Target, the Streptomyces killer toxin-like beta/gamma crystallin domain-containing protein from Nonomuraea: MRKRSATLAAAAFALGFTGLTATPALAIDNVVCRDGAGFTEIHNEKRHCFANAGSADVYIADVYKINAGNNNITIIYGEYPNQNHNFKSIQINKWGEETFNPRIFVQDVIIK
Starting binder, an antibody Fv with a heavy and a light variable domain: VH: EVQLVESGGGLVQPKGSLKLSCAASGFKFVILRWNWVRQAPGKGLEWVARISSFFGGYVTYYADSVKDRFTISRDDSQSMLYLQMNNLKTEDTAMYYCVRLPDLYWGQGTSVTVSS VL: DIQMTQSPASLSASVGETVTITCRASGNINVYWAWFQQKQGKSPQLLVYNESQDLDGVPSRFSGSGSGTQYSLKINSLQPEDFGSYYCQHLVSYPRTFGGGTKLEIK

In silico complex, binder last:
Amino acid sequence: MRKRSATLAAAAFALGFTGLTATPALAIDNVVCRDGAGFTEIHNEKRHCFANAGSADVYIADVYKINAGNNNITIIYGEYPNQNHNFKSIQINKWGEETFNPRIFVQDVIIK
Amino acid sequence: EVQLVESGGGLVQPKGSLKLSCAASGFKFVILRWNWVRQAPGKGLEWVARISSFFGGYVTYYADSVKDRFTISRDDSQSMLYLQMNNLKTEDTAMYYCVRLPDLYWGQGTSVTVSS
Amino acid sequence: DIQMTQSPASLSASVGETVTITCRASGNINVYWAWFQQKQGKSPQLLVYNESQDLDGVPSRFSGSGSGTQYSLKINSLQPEDFGSYYCQHLVSYPRTFGGGTKLEIK
Repeated sequence: MRKRSATLAAAAFALGFTGLTATPALAIDNVVCRDGAGFTEIHNEKRHCFANAGSADVYIADVYKINAGNNNITIIYGEYPNQNHNFKSIQINKWGEETFNPRIFVQDVIIK
Repeated sequence: EVQLVESGGGLVQPKGSLKLSCAASGFKFVILRWNWVRQAPGKGLEWVARISSFFGGYVTYYADSVKDRFTISRDDSQSMLYLQMNNLKTEDTAMYYCVRLPDLYWGQGTSVTVSS
Repeated sequence: DIQMTQSPASLSASVGETVTITCRASGNINVYWAWFQQKQGKSPQLLVYNESQDLDGVPSRFSGSGSGTQYSLKINSLQPEDFGSYYCQHLVSYPRTFGGGTKLEIK
């Protein structure tokens, strides 16, 4: 186990570590995606899932869709990772969805 | 145009203190995360510290080599990033850069030399 | 902490050659990685990021690939301006460690 990079503590919950929703530390986690779990989801060619309150430092390019899931979220984003003067913030309420065309670069995921 | 200008470097004796500044222009500074990265002479890059944005709650992280000696801070009204360096050691000798990470836009750095 | 082992530490190549630099992480960094170029006497610059995205101002001869724990920077048809140092970095957790660097020199 490891702290932030594993997003899951090495604590007590061996069985179904990816399936356990036990309350971890009060830090946002990048988690294995699971349908129906209510995770915040960021979609490019892949699916990136997040749980628990806090702020995740991410670097996700080519994002076309964000689902808030069971969270009120703030997203910091821009067009390109290396043209950061045009970054913006957006708030998305629980179960909300935002789509992006042209696609965006996501710098932060903040779950309230 | 975007610009990052580091300042405050210089020659300092071991156990001394120094405060580095970084003036950012052309960025939406308040919504961005900011970092210090250093490079010892002839060596590679070392990440030093980070502070999150207003939205992230101004949370700080430090490399183990500088923890409890260095303090990163920011002034969003002036678009300034700071690094307070206390109890300096010779191994802190480096060029110090402020940067968003990952980013194309780096300043030219400010040089810190810790020597008796 | 995740460590980044970059290889080779130095590399000599001729203009027009294709070279590959690799970085191995001590833990899974997924797709959260970057490559930086530093020309002698200059500040580093972001060169390649994550899922091989075209970055503004970066020549198409630079490309990155990999996932999990192993990542590569490929430079096709080297140009004189490509000689310098290259660093990988992971962005998955703190500390955000860099690889040890690769010095690319003209043969």

Residues are numbered straight along each chain as shown, not by an antibody scheme. No laboratory measurements went into any of this: the structures and the effects on binding are all computational predictions.

The site on the target has three parts. One is acidic, with D57 and D108 beside V58, Y59 and Q107. The second is greasier, around I76 and F87, with K88 alongside. The third is the loop Y80 to Q83, leading into N84 and H85. In the starting model, heavy R33 and R50 and light R96 form salt bridges in the acidic part, heavy I31 sits against I76 and F87, and light L55 and D56 cover the loop. Each mutant below is compared with the current lead, which at first is the starting binder.

Begin with light D56F, in CDR-L2. Predicted affinity is about level with the starting binder, so the substitution is not carried forward. D56 packs on Q83 and its backbone H-bonds to N82. F56 keeps both and adds Y80, an aromatic neighbor, but the pose shifts, and the extra contact brings no clear predicted gain.

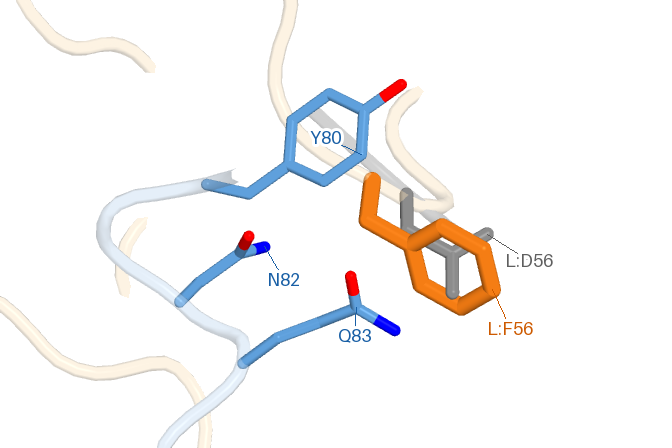
Light D56F in close-up, with the old side chain in gray, the new one in orange and target residues Y80, N82 and Q83 in blue. Throughout, dashed lines are the polar contacts of just the one model drawn; some don't hold up in repeat predictions, and the text doesn't count them.

The next mutant pairs heavy R50I (CDR-H2) with light E51M (CDR-L2). The pair is predicted to diminish binding greatly, and the lead stays put. R50 forms a salt bridge with the target's D57, which isoleucine, having no charge, cannot do. That probably matters, though E51M changes too and the model settles on no reliable pose. E51 itself had no steady contact to lose.

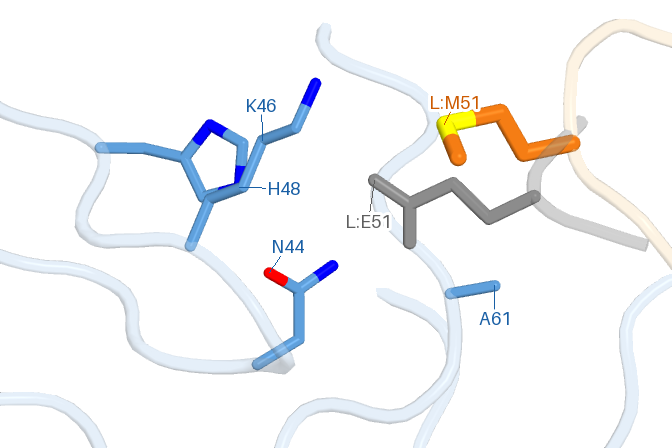
Light E51M, drawn with target residues N44, K46, H48 and A61.

Now four at once: heavy L32F, L101G and D103F, with light Y32R. The predicted effect is strongly negative, and none is kept. Heavy L32 packs on F87, the backbone of L101 H-bonds to Y59, D103 only grazes N82, and light Y32 lies against V58. With no trustworthy pose for the mutant, blame can't be divided among them.

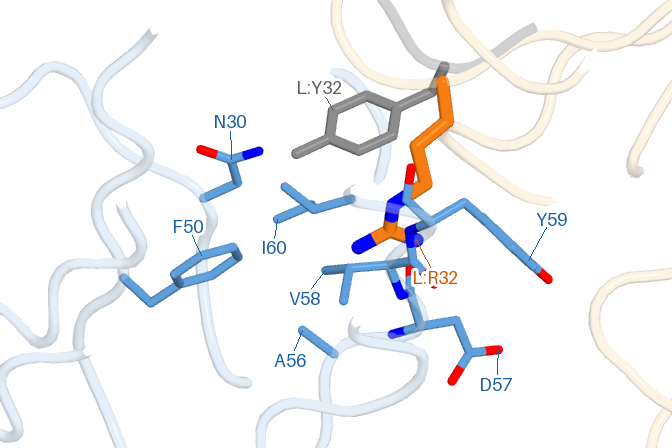
Light Y32R, with target residues N30, F50, A56, D57, V58, Y59 and I60.

Heavy R33L and L101A come together, in CDR-H1 and CDR-H3. Predicted affinity is far lower, and the lead is unchanged. R33 is the busiest residue in the acidic part: it forms salt bridges with D57 and D108 and H-bonds to Y59 and to the backbone of V58 and Q107. Leucine can make none of these polar contacts, a likely reason for the drop, but L101A is not separated from it and the new pose is unreliable.

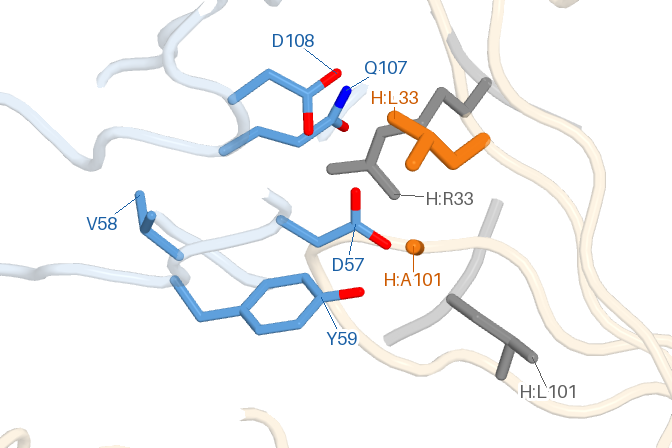
Heavy R33L and L101A, with target residues D57, V58, Y59, Q107 and D108.

With light Y94F, in CDR-L3, the change is a single hydroxyl. Predicted binding hardly moves, and Y94 stays in the lead. Tyrosine H-bonds to D57 and packs on it; phenylalanine just brushes it, and light R96 stops packing on Y59. Perhaps the arginines around D57 make the tyrosine's H-bond dispensable.

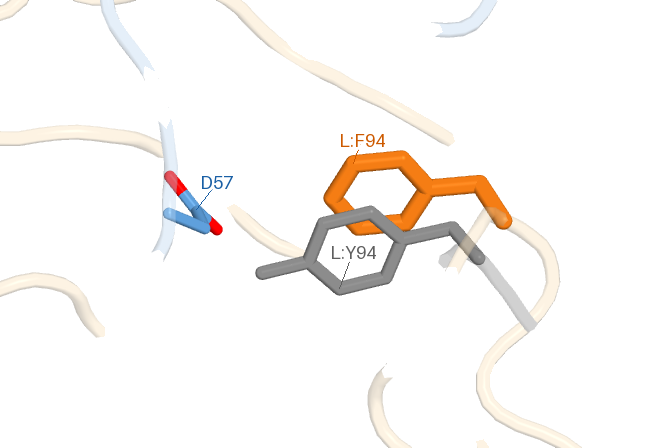
Light Y94F beside target residue D57.

Heavy I31Y (CDR-H1) is paired with light E51S. The double mutant is predicted to bind far more weakly, so neither substitution stays. On paper it gains contacts: Y31 H-bonds to the backbone of F87, its own backbone H-bonds to Q107, and S51 H-bonds to K46. But the pose shifts. Y31 no longer packs on K88, and heavy V2, R33 and F55 lose contacts with H85, Y59 and T74. Tyrosine's bulk may be what disturbs this part, though the test doesn't isolate it.

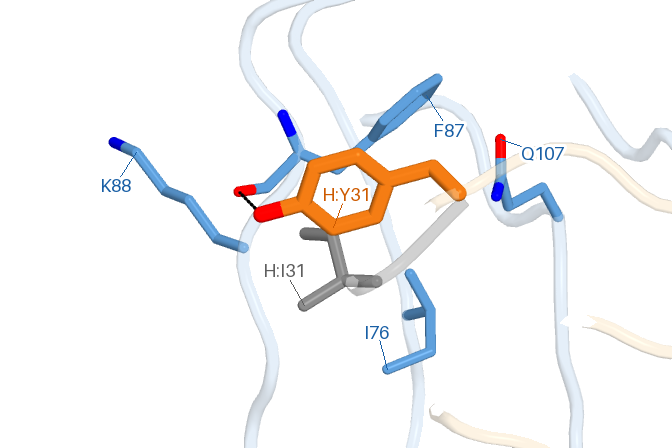
Heavy I31Y, with target residues I76, F87, K88 and Q107.

Light Y32E, in CDR-L1, is a single substitution. It is predicted to diminish binding, and Y32 remains. Tyrosine packs on V58, while glutamate leaves it and makes only slight contact with N30 as the pose shifts. A charged side chain is probably a poor replacement for an aromatic one next to a valine.

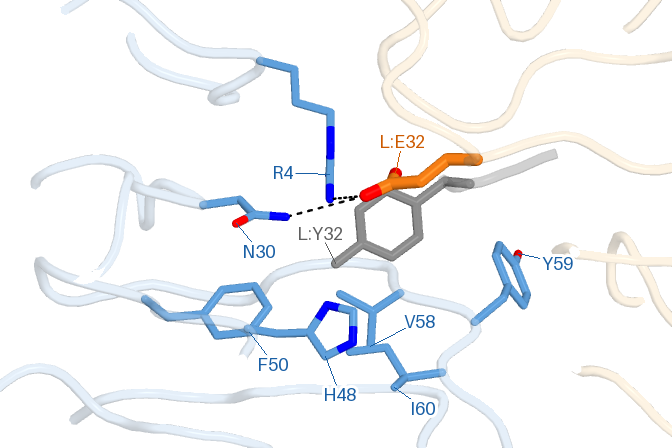
Light Y32E, with target residues R4, N30, H48, F50, V58, Y59 and I60.

Next, heavy R50Y with light L91Y. The predicted effect is again strongly negative, and both are dropped. R50 loses its charge, and with it the salt bridge to D57, while light L91 had been packing on Y59. The model gives no dependable view of the new contacts, but losing the arginine's charge is a reasonable suspect, as it was with R50I.

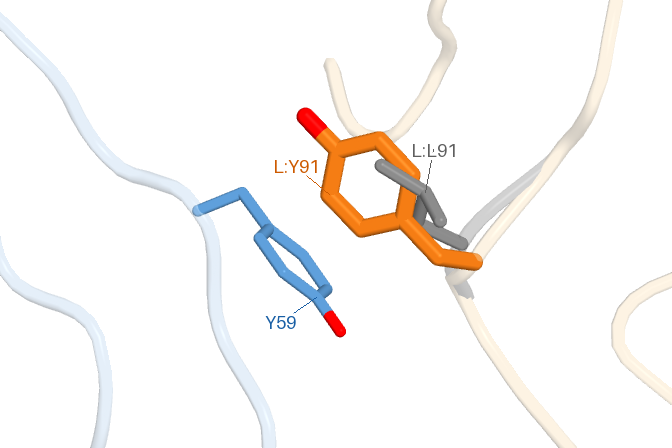
Light L91Y, with target residue Y59.

This mutant combines heavy I31N with light L55N, D56R and V92I. Predicted affinity falls a long way, and the lead keeps its old residues. I31 packs on I76, F87 and K88, and L55 on P81 and N82, so two greasy contacts are swapped for polar asparagines. That would plausibly hurt, but with four changes and no reliable pose it stays a guess.

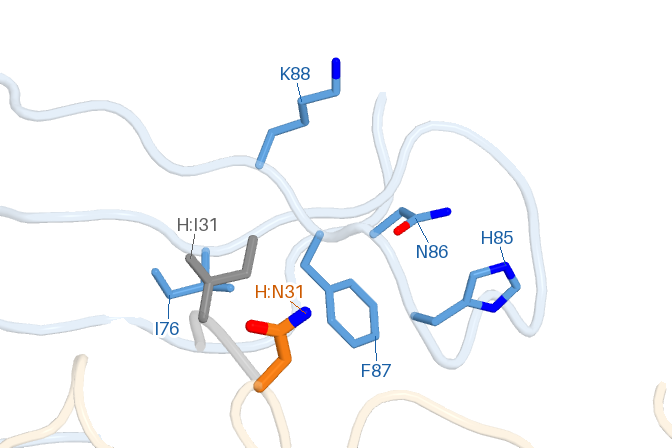
Heavy I31N, with target residues I76, H85, N86, F87 and K88.

Heavy R100S and L104I are combined with light Y32F and D56F. Together they are predicted to boost binding, and all four enter the current lead. R100 packs on F87 and H-bonds to Q107 and the backbone of P81; S100 gives that up and binds N84 instead, through side chain and backbone. I104 pairs backbone to backbone with N82, which L104 hardly met. F56 packs on Y80 and Q83, while F32 touches only L8 and Y59, lightly. Heavy D103 also gains Q83. The CDR-H3 loop now engages the target loop more closely, which may be the source of the gain, but no single substitution can claim it.

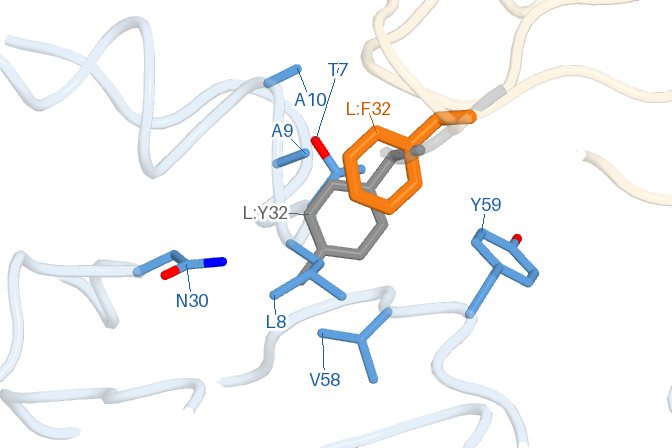
Light Y32F, with target residues T7, L8, A9, A10, N30, V58 and Y59.

On that new lead, heavy I31Q and D103Q arrive with light N28M and F56V. The mutant is predicted to bind far less well, and nothing is kept. D103 now H-bonds to H85 and to the backbone of N84 and H85, and F56 packs on Y80 and Q83. Glutamine lacks aspartate's charge and valine lacks phenylalanine's reach, but without a dependable pose the cause can't be assigned.

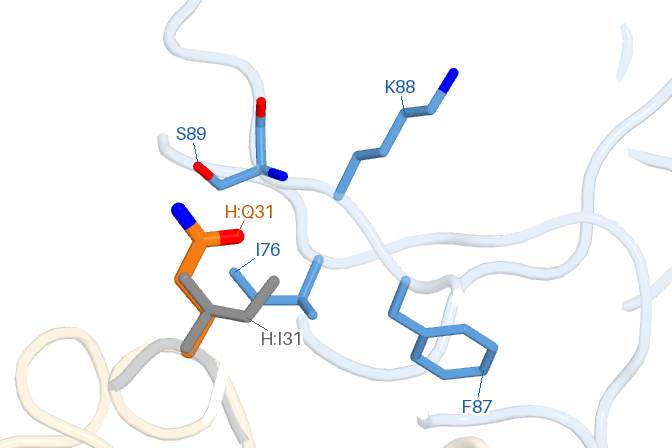
Heavy I31Q, with target residues I76, F87, K88 and S89.

Heavy I104L goes with light Y49L, a framework position beside CDR-L2. Predicted affinity is higher, and both join the lead. L104 keeps the backbone pairing and packing with N82. L49 gives up an H-bond to the backbone of Y59 but still packs on P81 and F105, and light N50 takes over an H-bond to that same backbone. Leucine seems to suit this greasy spot, though the pair leaves the credit shared.

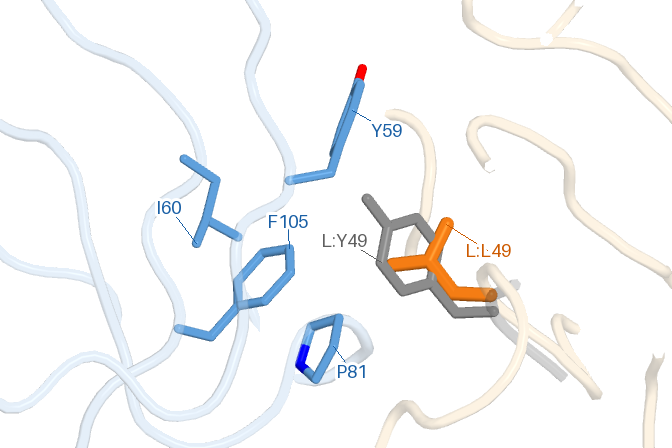
Light Y49L, with target residues Y59, I60, P81 and F105.

Light D54A and L55Y both fall in CDR-L2. The predicted effect is strongly negative, and the lead holds. A54 loses the contact with Y80, and Y55 only skims N82 and F105 where L55 packed on P81 and N82. On the heavy chain, F27, L32 and L104 lose their packing on H85, N84 and N82. Tyrosine may be too large for position 55, but D54A is not ruled out.

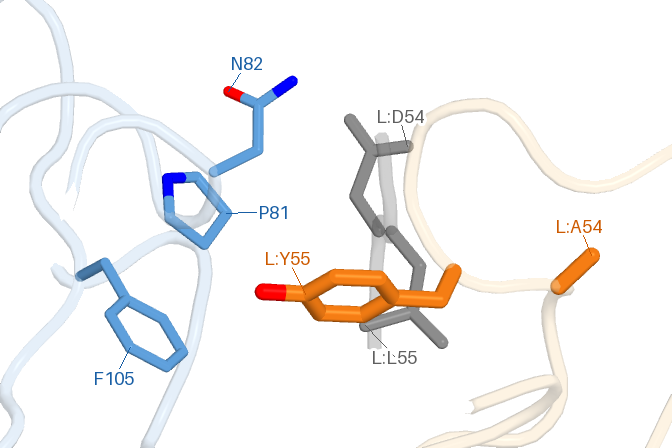
Light D54A and L55Y, with target residues P81, N82 and F105.

Four substitutions again: heavy F55D, D103F and L104D, plus light F56D. Predicted affinity is lower, and all four are left behind. D55 gains a salt bridge with K112 but loses S89 and I110. F103 makes no steady contact, whereas D103 H-bonds to the backbone of Q83 and N84. D104 takes up those H-bonds but not the backbone pairing with N82, and D56 contacts the loop only weakly. The new polar contacts apparently don't repay the lost packing.

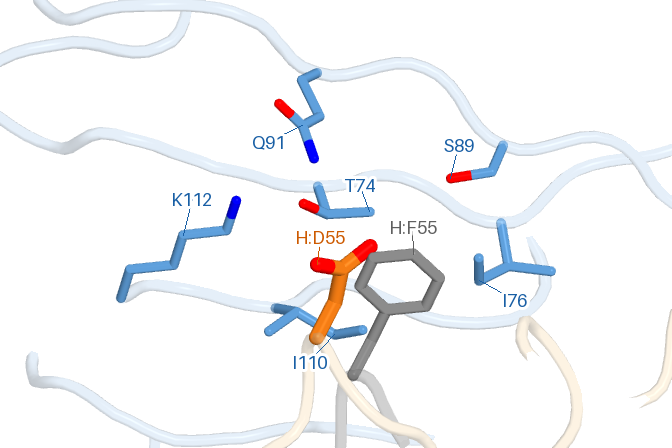
Heavy F55D, with target residues T74, I76, S89, Q91, I110 and K112.

Heavy I31W stands alone, so it is a clean test. Predicted binding drops sharply, and I31 stays. Tryptophan still packs on I76 but loses F87 and K88, and heavy F55 and light D54 lose T74 and Y80. The side chain is probably too big to settle where isoleucine does.

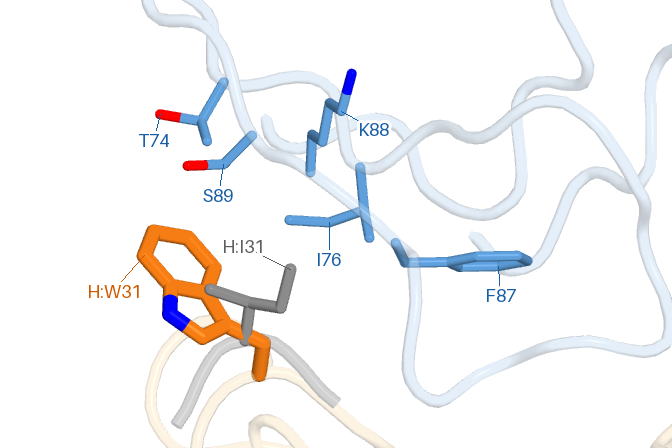
Heavy I31W, with target residues T74, I76, F87, K88 and S89.

Light L55V trims one side chain in CDR-L2. It is predicted to boost binding, and V55 enters the lead. V55 keeps N82 and lets go of P81, which light L46 now covers. Light D54 and R96 lose packing on Y80 and Y59, so the contacts alone don't explain the gain; a smaller side chain may simply let the neighbors settle better.

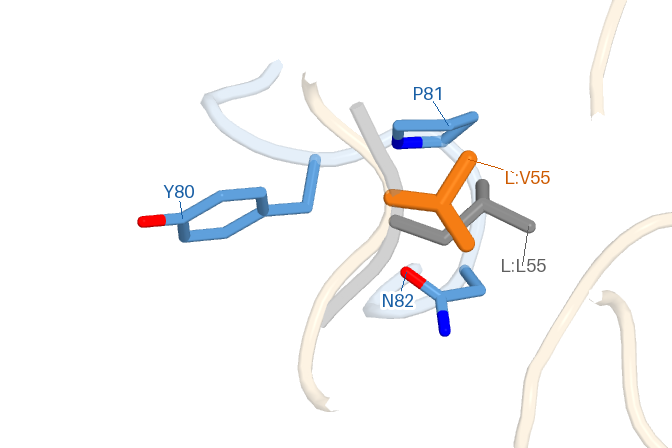
Light L55V, with target residues Y80, P81 and N82.

Heavy L104I is tested by itself on this lead. The substitution is predicted to diminish binding, so L104 stays. Isoleucine still packs on N82 but loses the backbone pairing with it, and heavy D103 loses its H-bond to the backbone of Q83. The two side chains are equally greasy, so the difference is probably one of shape.

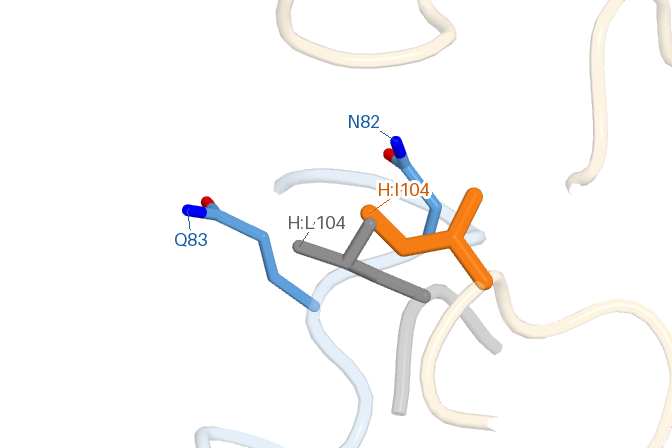
Heavy L104I, with target residues N82 and Q83.

Finally, heavy I31T and Y105E are joined by light D54N and V55L. Predicted affinity is much lower, and none is adopted. T31 only brushes I76 and F87, E105 loses H85, and the H-bonds from D103 and L104 to the target loop disappear. N54 and L55 do gain packing, on Y80 and P81, without rescuing the mutant. Threonine is smaller and more polar than isoleucine, which may contribute.

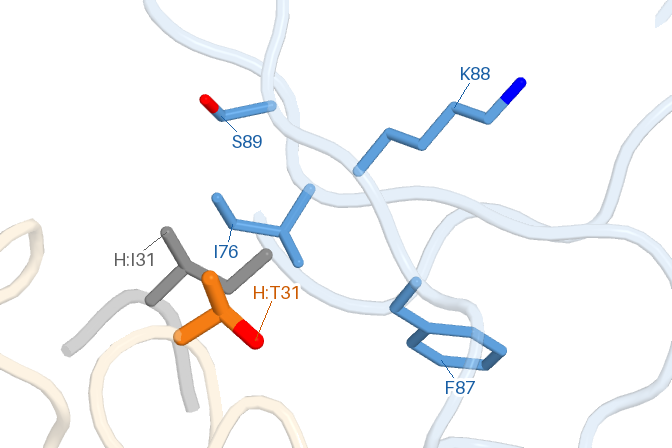
Heavy I31T, with target residues I76, F87, K88 and S89.

The overall best is therefore the lead that came out of light L55V, predicted to bind far better than the starting binder. It carries heavy R100S and light Y32F, Y49L, L55V and D56F; heavy 104 is back to its original leucine.

Final binder: VH: EVQLVESGGGLVQPKGSLKLSCAASGFKFVILRWNWVRQAPGKGLEWVARISSFFGGYVTYYADSVKDRFTISRDDSQSMLYLQMNNLKTEDTAMYYCVSLPDLYWGQGTSVTVSS VL: DIQMTQSPASLSASVGETVTITCRASGNINVFWAWFQQKQGKSPQLLVLNESQDVFGVPSRFSGSGSGTQYSLKINSLQPEDFGSYYCQHLVSYPRTFGGGTKLEIK

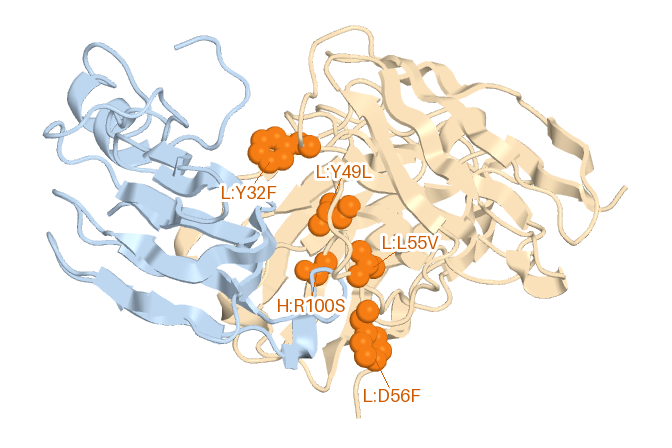
The whole final complex, with the target in pale blue, the binder in pale orange and the side chains that differ from the start as orange spheres.

So what does this target want? In the acidic part, the predictions favor arginine at heavy 33 and 50, facing D57 and D108. Every mutant that removed one did far worse, though always with a second change. Light R96, never varied, also bridges D57, while the hydroxyl of light Y94 looks optional.

Against I76 and F87, keep isoleucine at heavy 31. Y, N, Q, W and T all came out far worse, although only tryptophan was tested alone. Avoid both bulky aromatics and polar side chains there.

Along the target loop, the predictions favor leucine at heavy 104 and a small greasy valine at light 55, each supported by a single substitution. Heavy D103 is worth keeping for its H-bonds, and light 49 seems happy as leucine, but both of those rest on combined changes. At light 56, phenylalanine was neutral alone and part of a better combination later. At light 32, stay aromatic and avoid charge: glutamate alone did worse, and arginine failed in company.